Client: A tyrosine on one helix of the target, the FaeA-like protein from Budvicia aquatica, lies against both the second and third helices of my 80-residue minibinder.

The target sequence is: MTMKPHDININAKSRQVRKNLLAALGRLCTIKYSAVNGEVDIQGDLSDDILRQIAPTTNDVAVALIDLNVYQTRYQLLQLAEEGVVLKTGVSKGRPIHWWLIGADKNT

The starting binder is: PSLEEKAEKALKRLKKVLKKAKKKVKKGELLTEKEKKELNNAATAAQKRMHDVSGEDGGDELSKEAFKLGNEAFKILNAQ

Folding the sequences together gives this model.
């Protein structure tokens, strides 16, 4: 049996939290995309190297939210990445995960 | 107490609280607001304490378990 990932067993309060998280991530990505105008080539695929350079970290997103700690923020971002809504950097010991809202680099 | 001792205590508490929560969920029962708060606090504490150990020798195996079990707790909380 296959269910839509973003709808599976998520209560209304948690859906609002996810909406707020996506809005915060979107704002952070838009700021970063605007700031890298001509300084970083992001016309191609967003590699781990590019994401680590420009994309917000879990802490950056958590600070932008009022009611989630960094660990809850990480969990929600992991779920969004599994659903194909956000990109994340790969696992690297001692380095933070960076997150990118898919489509944030296409604001037209 | 050492950072590892604090992390081990927090993980032990998370295991106890998570076990109780899983039993209620398996029975089809909802957690009370007090129980949700307890589960959330236990998961957060375990992951925070293990994060404090991260980068210290001997902490990596405990760190993996704290994040796995903490994420199981957050999954339950999302479904409540």
């Amino acid at each position: 049996m296959t269910m839509k990932p973003h709808d599976i067993n998520i209560n209304a309060k948690s859906r609002q939290v996810r909406k707020n998280l996506l809005a915060a991530l979107g704002r952070l990505c838009t700021i970063k995309y605007s700031a890298v105008n001509g300084e970083v080539d992001i016309q191609g695929d967003l590699s781990d190297d590019i994401l680590r350079q420009i994309a917000p970290t879990t802490n950056d997103v958590a600070v932008a939210l009022i009611d989630l700690n960094v660990y809850q923020t990480r969990y929600q971002l992991l779920q969004l990445a599994e659903e194909g809504v956000v990109l994340k950097t790969g696992v690297s010991k001692g380095r933070p995960i960076h997150w990118w809202l898919i489509g944030a680099d296409k604001n037209t | 107490p050492s950072l590892e001792e604090k992390a081990e205590k927090a993980l032990k508490r998370l295991k106890k609280v998570l076990k109780k929560a899983k039993k209620k969920v398996k029975k089809g029962e909802l957690l009370t607001e007090k129980e949700k708060k307890e589960l959330n606090n236990a998961a957060t504490a375990a992951q925070k304490r293990m994060h404090d150990v991260s980068g210290e020798d001997g902490g990596d195996e405990l760190s993996k378990e704290a994040f796995k079990l903490g994420n199981e707790a957050f999954k339950i909380l999302n479904a409540q």

Consultant: That is target Y71, which touches binder T44, Q47 and K48 on helix 2 and F74 on helix 3. All structures and binding outcomes here are computed estimates, not measurements.

Client: Does the binder swap K75I make the association less stable?

Consultant: Yes, the predicted association is far less stable. K75, on helix 3, only grazes target Y75, yet isoleucine leaves no reliable bound arrangement. That faint contact doesn't explain so large a loss.

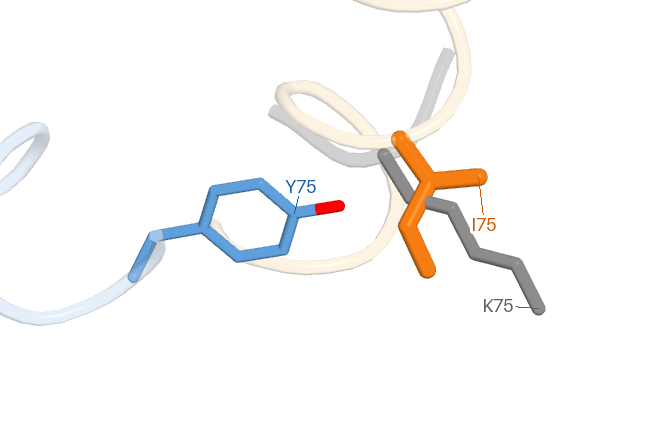
K75I beside target Y75, with the old side chain gray, the new one orange and the target's residue blue. Throughout, dashed lines are the polar contacts of just the one model drawn; the description keeps to bonds found in a majority of the models.

Client: How does T44Q look for binding?

Consultant: Poor; predicted binding deteriorates sharply. On helix 2, T44 hydrogen-bonds to target N69 and rests against Y71. The variant has no convincing placement, perhaps because glutamine is too long for that spot.

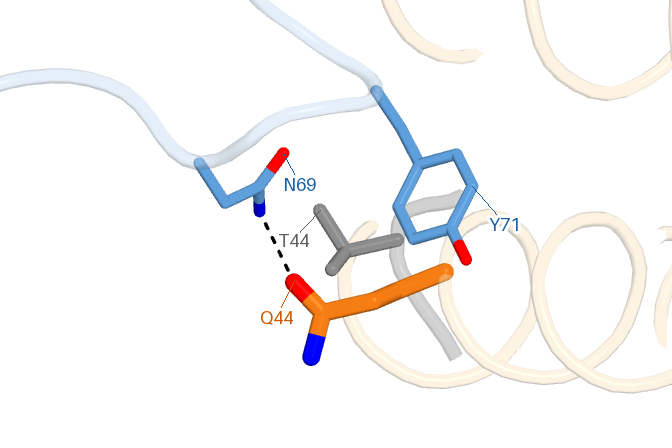
T44Q with target N69 and Y71.

Client: Would you keep the A7L variant or drop it?

Consultant: Keep it; modelled binding improves, making it the running best. Neither residue at this helix 1 position steadily touches the target, so the effect is presumably indirect. The binder shifts, and new hydrogen bonds join its Q47 to target R74 and its loop residue E56 to target T58 and R74.

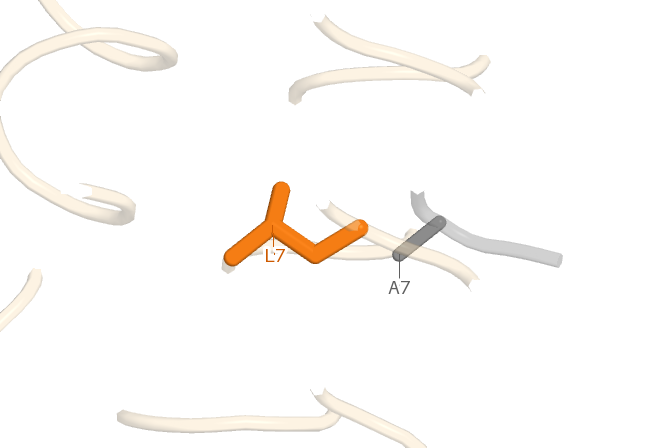
A7L, with no target residue near enough to draw.

Client: Does N71H destabilize the complex?

Consultant: Yes, computed stability falls. Binder N71, on helix 3, lies against target Y75. Histidine also reaches target L78, but binder N78 loses a backbone hydrogen bond to target N11. The ring may nudge the helix end out of position.

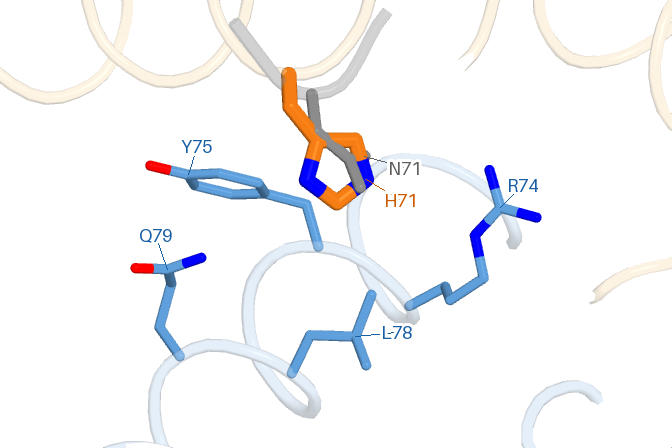
N71H among target R74, Y75, L78 and Q79.

Client: How does N78M look?

Consultant: Unremarkable, with predicted binding about the same, so asparagine stays. Near the end of helix 3, N78 hydrogen-bonds to target S14 and Q76 and, through its backbone, N11. Methionine instead makes a backbone bond to S14 and leans on target Y75 and Q76, so packing may offset the lost bonds.

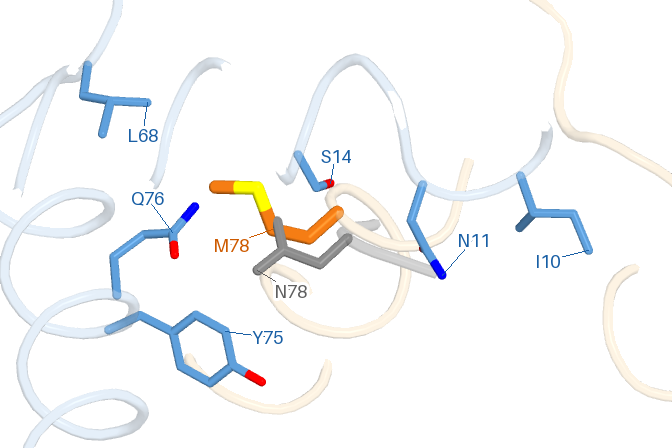
N78M with target N11, S14, Y75, Q76 and their neighbors.

Client: Would you keep or drop N78D?

Consultant: Keep it; binding is expected to improve, and it joins A7L in the running best. Aspartate retains asparagine's hydrogen bonds, presses against target S14 and forms a salt bridge with target R18. Adding charge while preserving shape probably explains the gain. Elsewhere, binder L77 gains a backbone bond to target N11, while binder E56 stops packing against target R74.

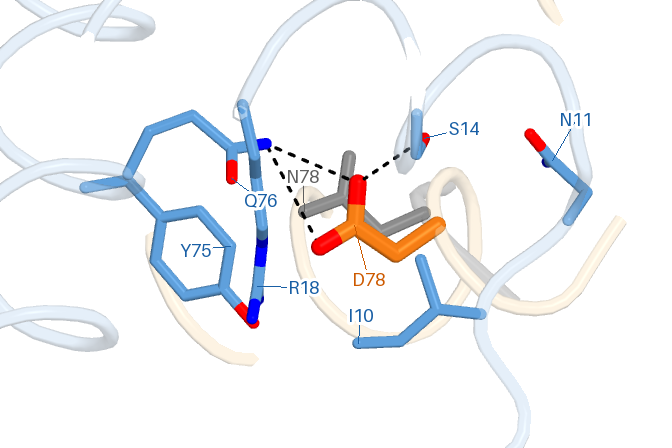
N78D with target I10, N11, S14, R18, Y75 and Q76.

Client: Does K48F make the association less stable?

Consultant: Yes, far less stable in the prediction. K48, on helix 2, lies against target Y71, and with phenylalanine no dependable complex emerges. A rigid, uncharged ring may be a poor substitute for flexible, charged lysine.

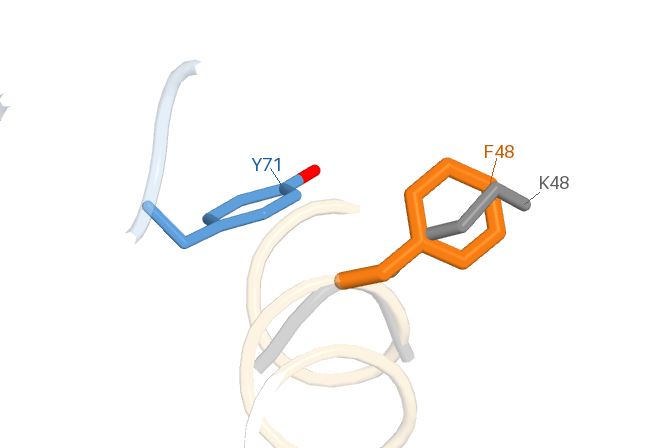
K48F overlaid on the earlier design's pose, beside target Y71.

Client: How does L77Y look for binding?

Consultant: Poor; computed binding weakens. The backbone of L77, on helix 3, hydrogen-bonds to target N11. Tyrosine merely brushes target Q72, and binder D78 loses its backbone bonds to N11 too. The extra bulk seems to dislodge the helix end.

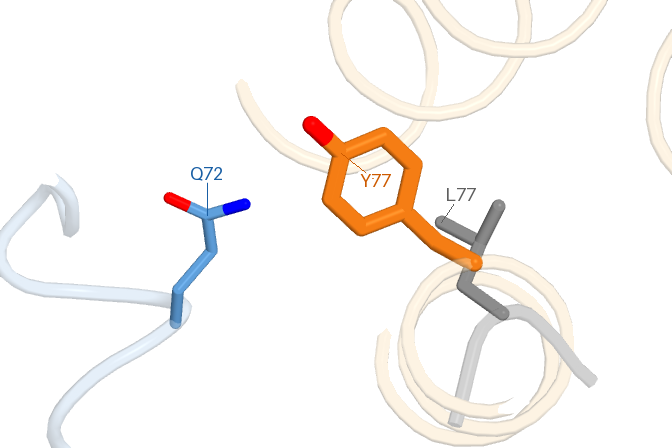
L77Y near target Q72.

Client: Is F74V one to keep or drop?

Consultant: Drop it; predicted binding suffers badly. Binder F74, on helix 3, nestles among target Y71, Q72 and Y75. Valine is probably too small to span them, and the variant cannot be placed with confidence.

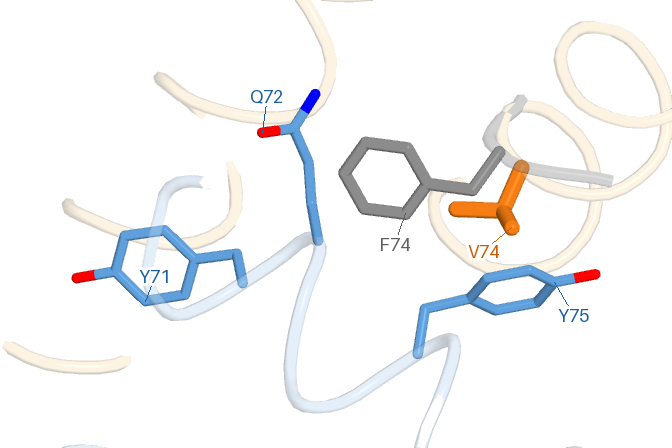
F74V superimposed on the earlier design's pose, with target Y71, Q72 and Y75.

Client: Does Q47M loosen the association?

Consultant: Yes, modelled stability drops steeply. Q47, on helix 2, touches target Y71 and hydrogen-bonds to target R74. Methionine yields no trustworthy binding mode, plausibly because it lacks the amide oxygen that accepts a bond from arginine.

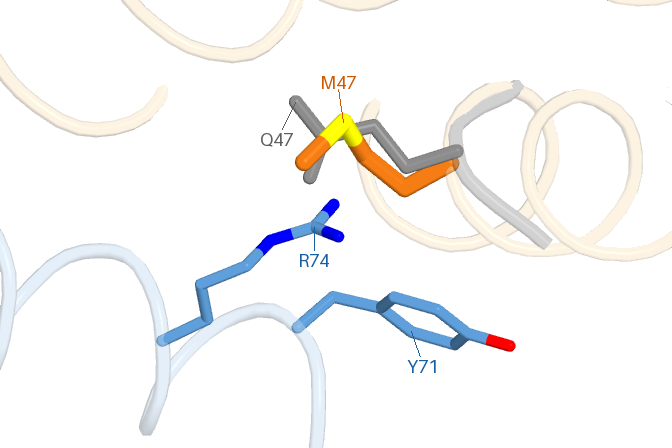
Q47M overlaid on the earlier design's pose, with target Y71 and R74.

Client: What is the outlook for H51F?

Consultant: Poor; predicted binding declines. H51, on helix 2, only skims target Y71. Phenylalanine makes fuller contact, but binder L77 loses its backbone bond to target N11, a cost that may outweigh the local gain.

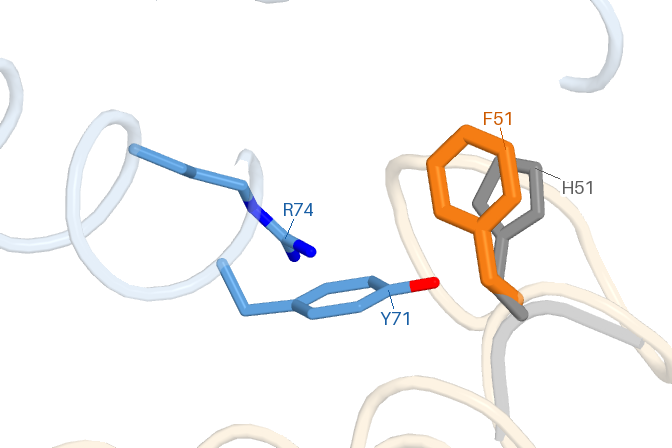
H51F beside target Y71 and R74.

Client: Would you keep the K48M variant or drop it?

Consultant: Drop it; computed binding is much worse. Lysine's contact with target Y71 gives way to an uncertain placement of the whole binder. Since flexible methionine and rigid phenylalanine both fare badly, the positive charge may be what matters.

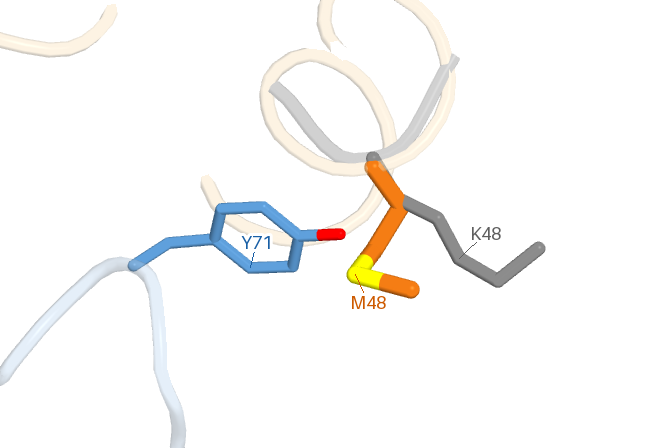
K48M set onto the earlier design's pose, beside target Y71.

Client: Does M50Q make the association less stable?

Consultant: No, it is predicted to become more stable, so the running best now carries A7L, N78D and M50Q. On helix 2, methionine hardly reaches target R74, whereas glutamine hydrogen-bonds to it; an amide likely suits that charged group better. Binder H51 also settles against target Y71 and binder D78 bonds to target Y75, though binder T44 stops packing against Y71.

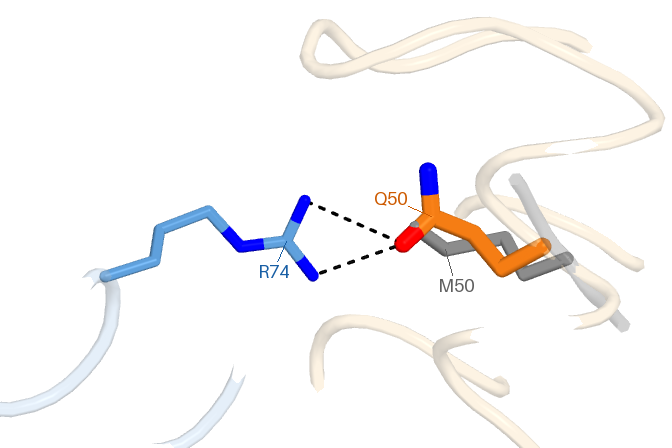
M50Q with target R74.

Client: How does H51N look for binding?

Consultant: Poor; modelled binding deteriorates greatly. Asparagine still touches target Y71, and binder D57 now meets target K93. However, binder E56 loses its backbone bond to target R74, and binder F67 and K75 part from target L78 and Y75, respectively. With phenylalanine also unfavorable, histidine's combination of ring and polarity may help seat the binder.

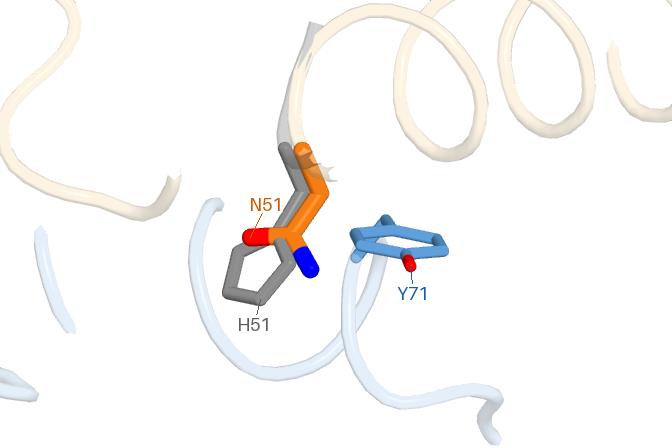
H51N next to target Y71.

Client: With M50Q in place, would you keep or drop F74V?

Consultant: Drop it; expected binding again suffers heavily. Without the ring against target Y71, Q72 and Y75, no credible complex appears. The bond from binder Q50 apparently cannot compensate.

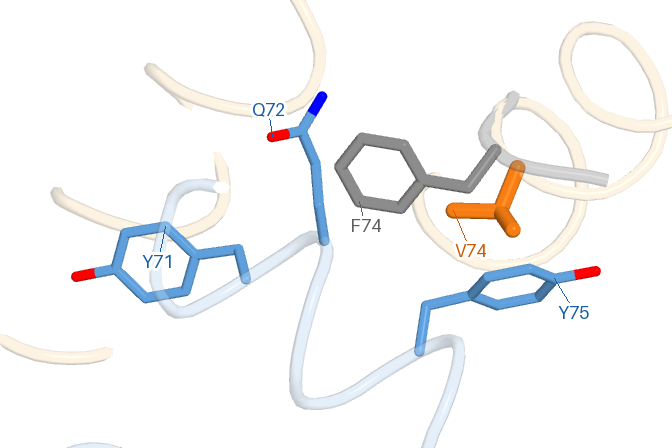
F74V placed on the earlier design's pose, among target Y71, Q72 and Y75.

Client: Does F74Y destabilize the complex?

Consultant: Yes, severely, according to the prediction. Tyrosine meets the same target residues as phenylalanine, and binder T44 regains target Y71. But binder Q50 and L77 lose their bonds to target R74 and N11, and binder H51 no longer packs against Y71. Accommodating the added hydroxyl may disturb the wider interface.

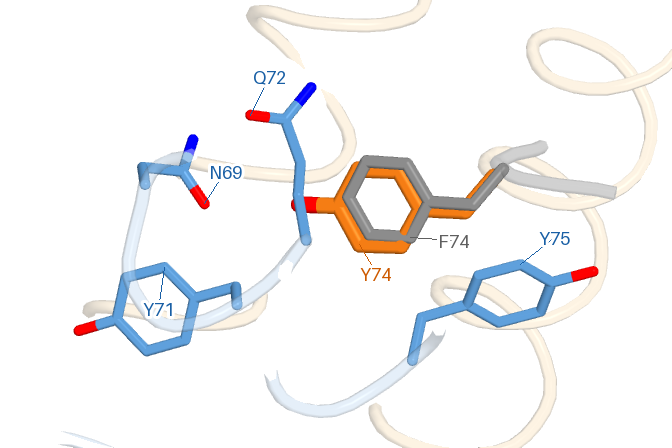
F74Y with target N69, Y71, Q72 and Y75.

Client: How does E56G look?

Consultant: Poor; predicted binding falls a long way. From the binder's loop, E56 hydrogen-bonds to target T58 and the backbone of I97, rests against I97, and bonds through its own backbone to target R74. Glycine gives no reliable placement, perhaps because it removes the side chain and loosens the loop.

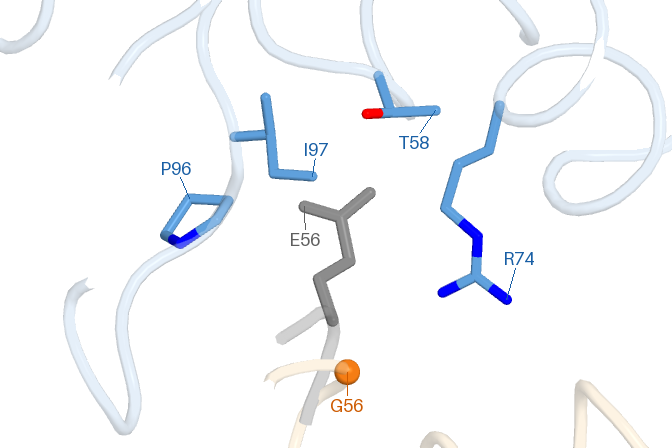
E56G overlaid on the earlier design's pose, with target T58, R74, P96 and I97.

Client: Which design is best overall?

Consultant: The one combining A7L, M50Q and N78D. Its predicted binding is far better than the starting design's, and its interface is modelled with confidence.

Its sequence is: PSLEEKLEKALKRLKKVLKKAKKKVKKGELLTEKEKKELNNAATAAQKRQHDVSGEDGGDELSKEAFKLGNEAFKILDAQ

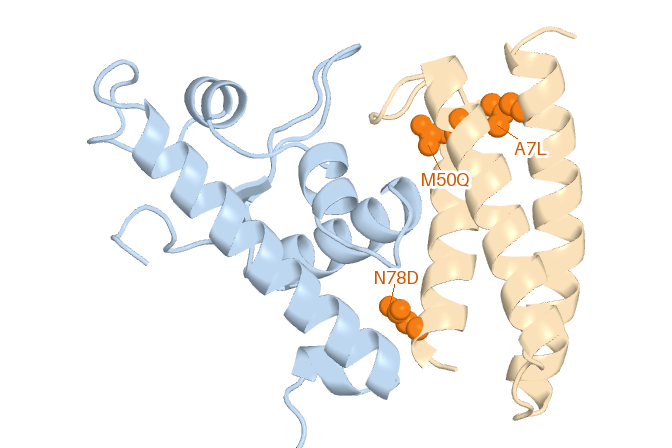
The whole final complex, with the target pale blue, the binder pale orange and the side chains changed by A7L, M50Q and N78D as orange spheres.

Client: So what does this target want from a binder?

Consultant: The predictions favor phenylalanine at binder position 74, against target Y71, Q72 and Y75, surrounded by well-matched polar groups. On helix 2, that means a short T44 for target N69, glutamines at 47 and 50 for target R74, and K48 and H51 beside target Y71. They also favor acids at either end of the interface: binder E56 for target T58 and I97, and binder D78 for target S14, Q76 and R18. Leucine at binder position 7 appears to help indirectly.

They argue against shrinking binder F74 or adding a hydroxyl to it, lengthening T44, trimming H51 or E56, and making hydrophobic swaps at 47, 48, 51 or 75. Bulky rings at binder positions 71 and 77 are also best avoided, as they cost backbone hydrogen bonds between the end of helix 3 and target N11.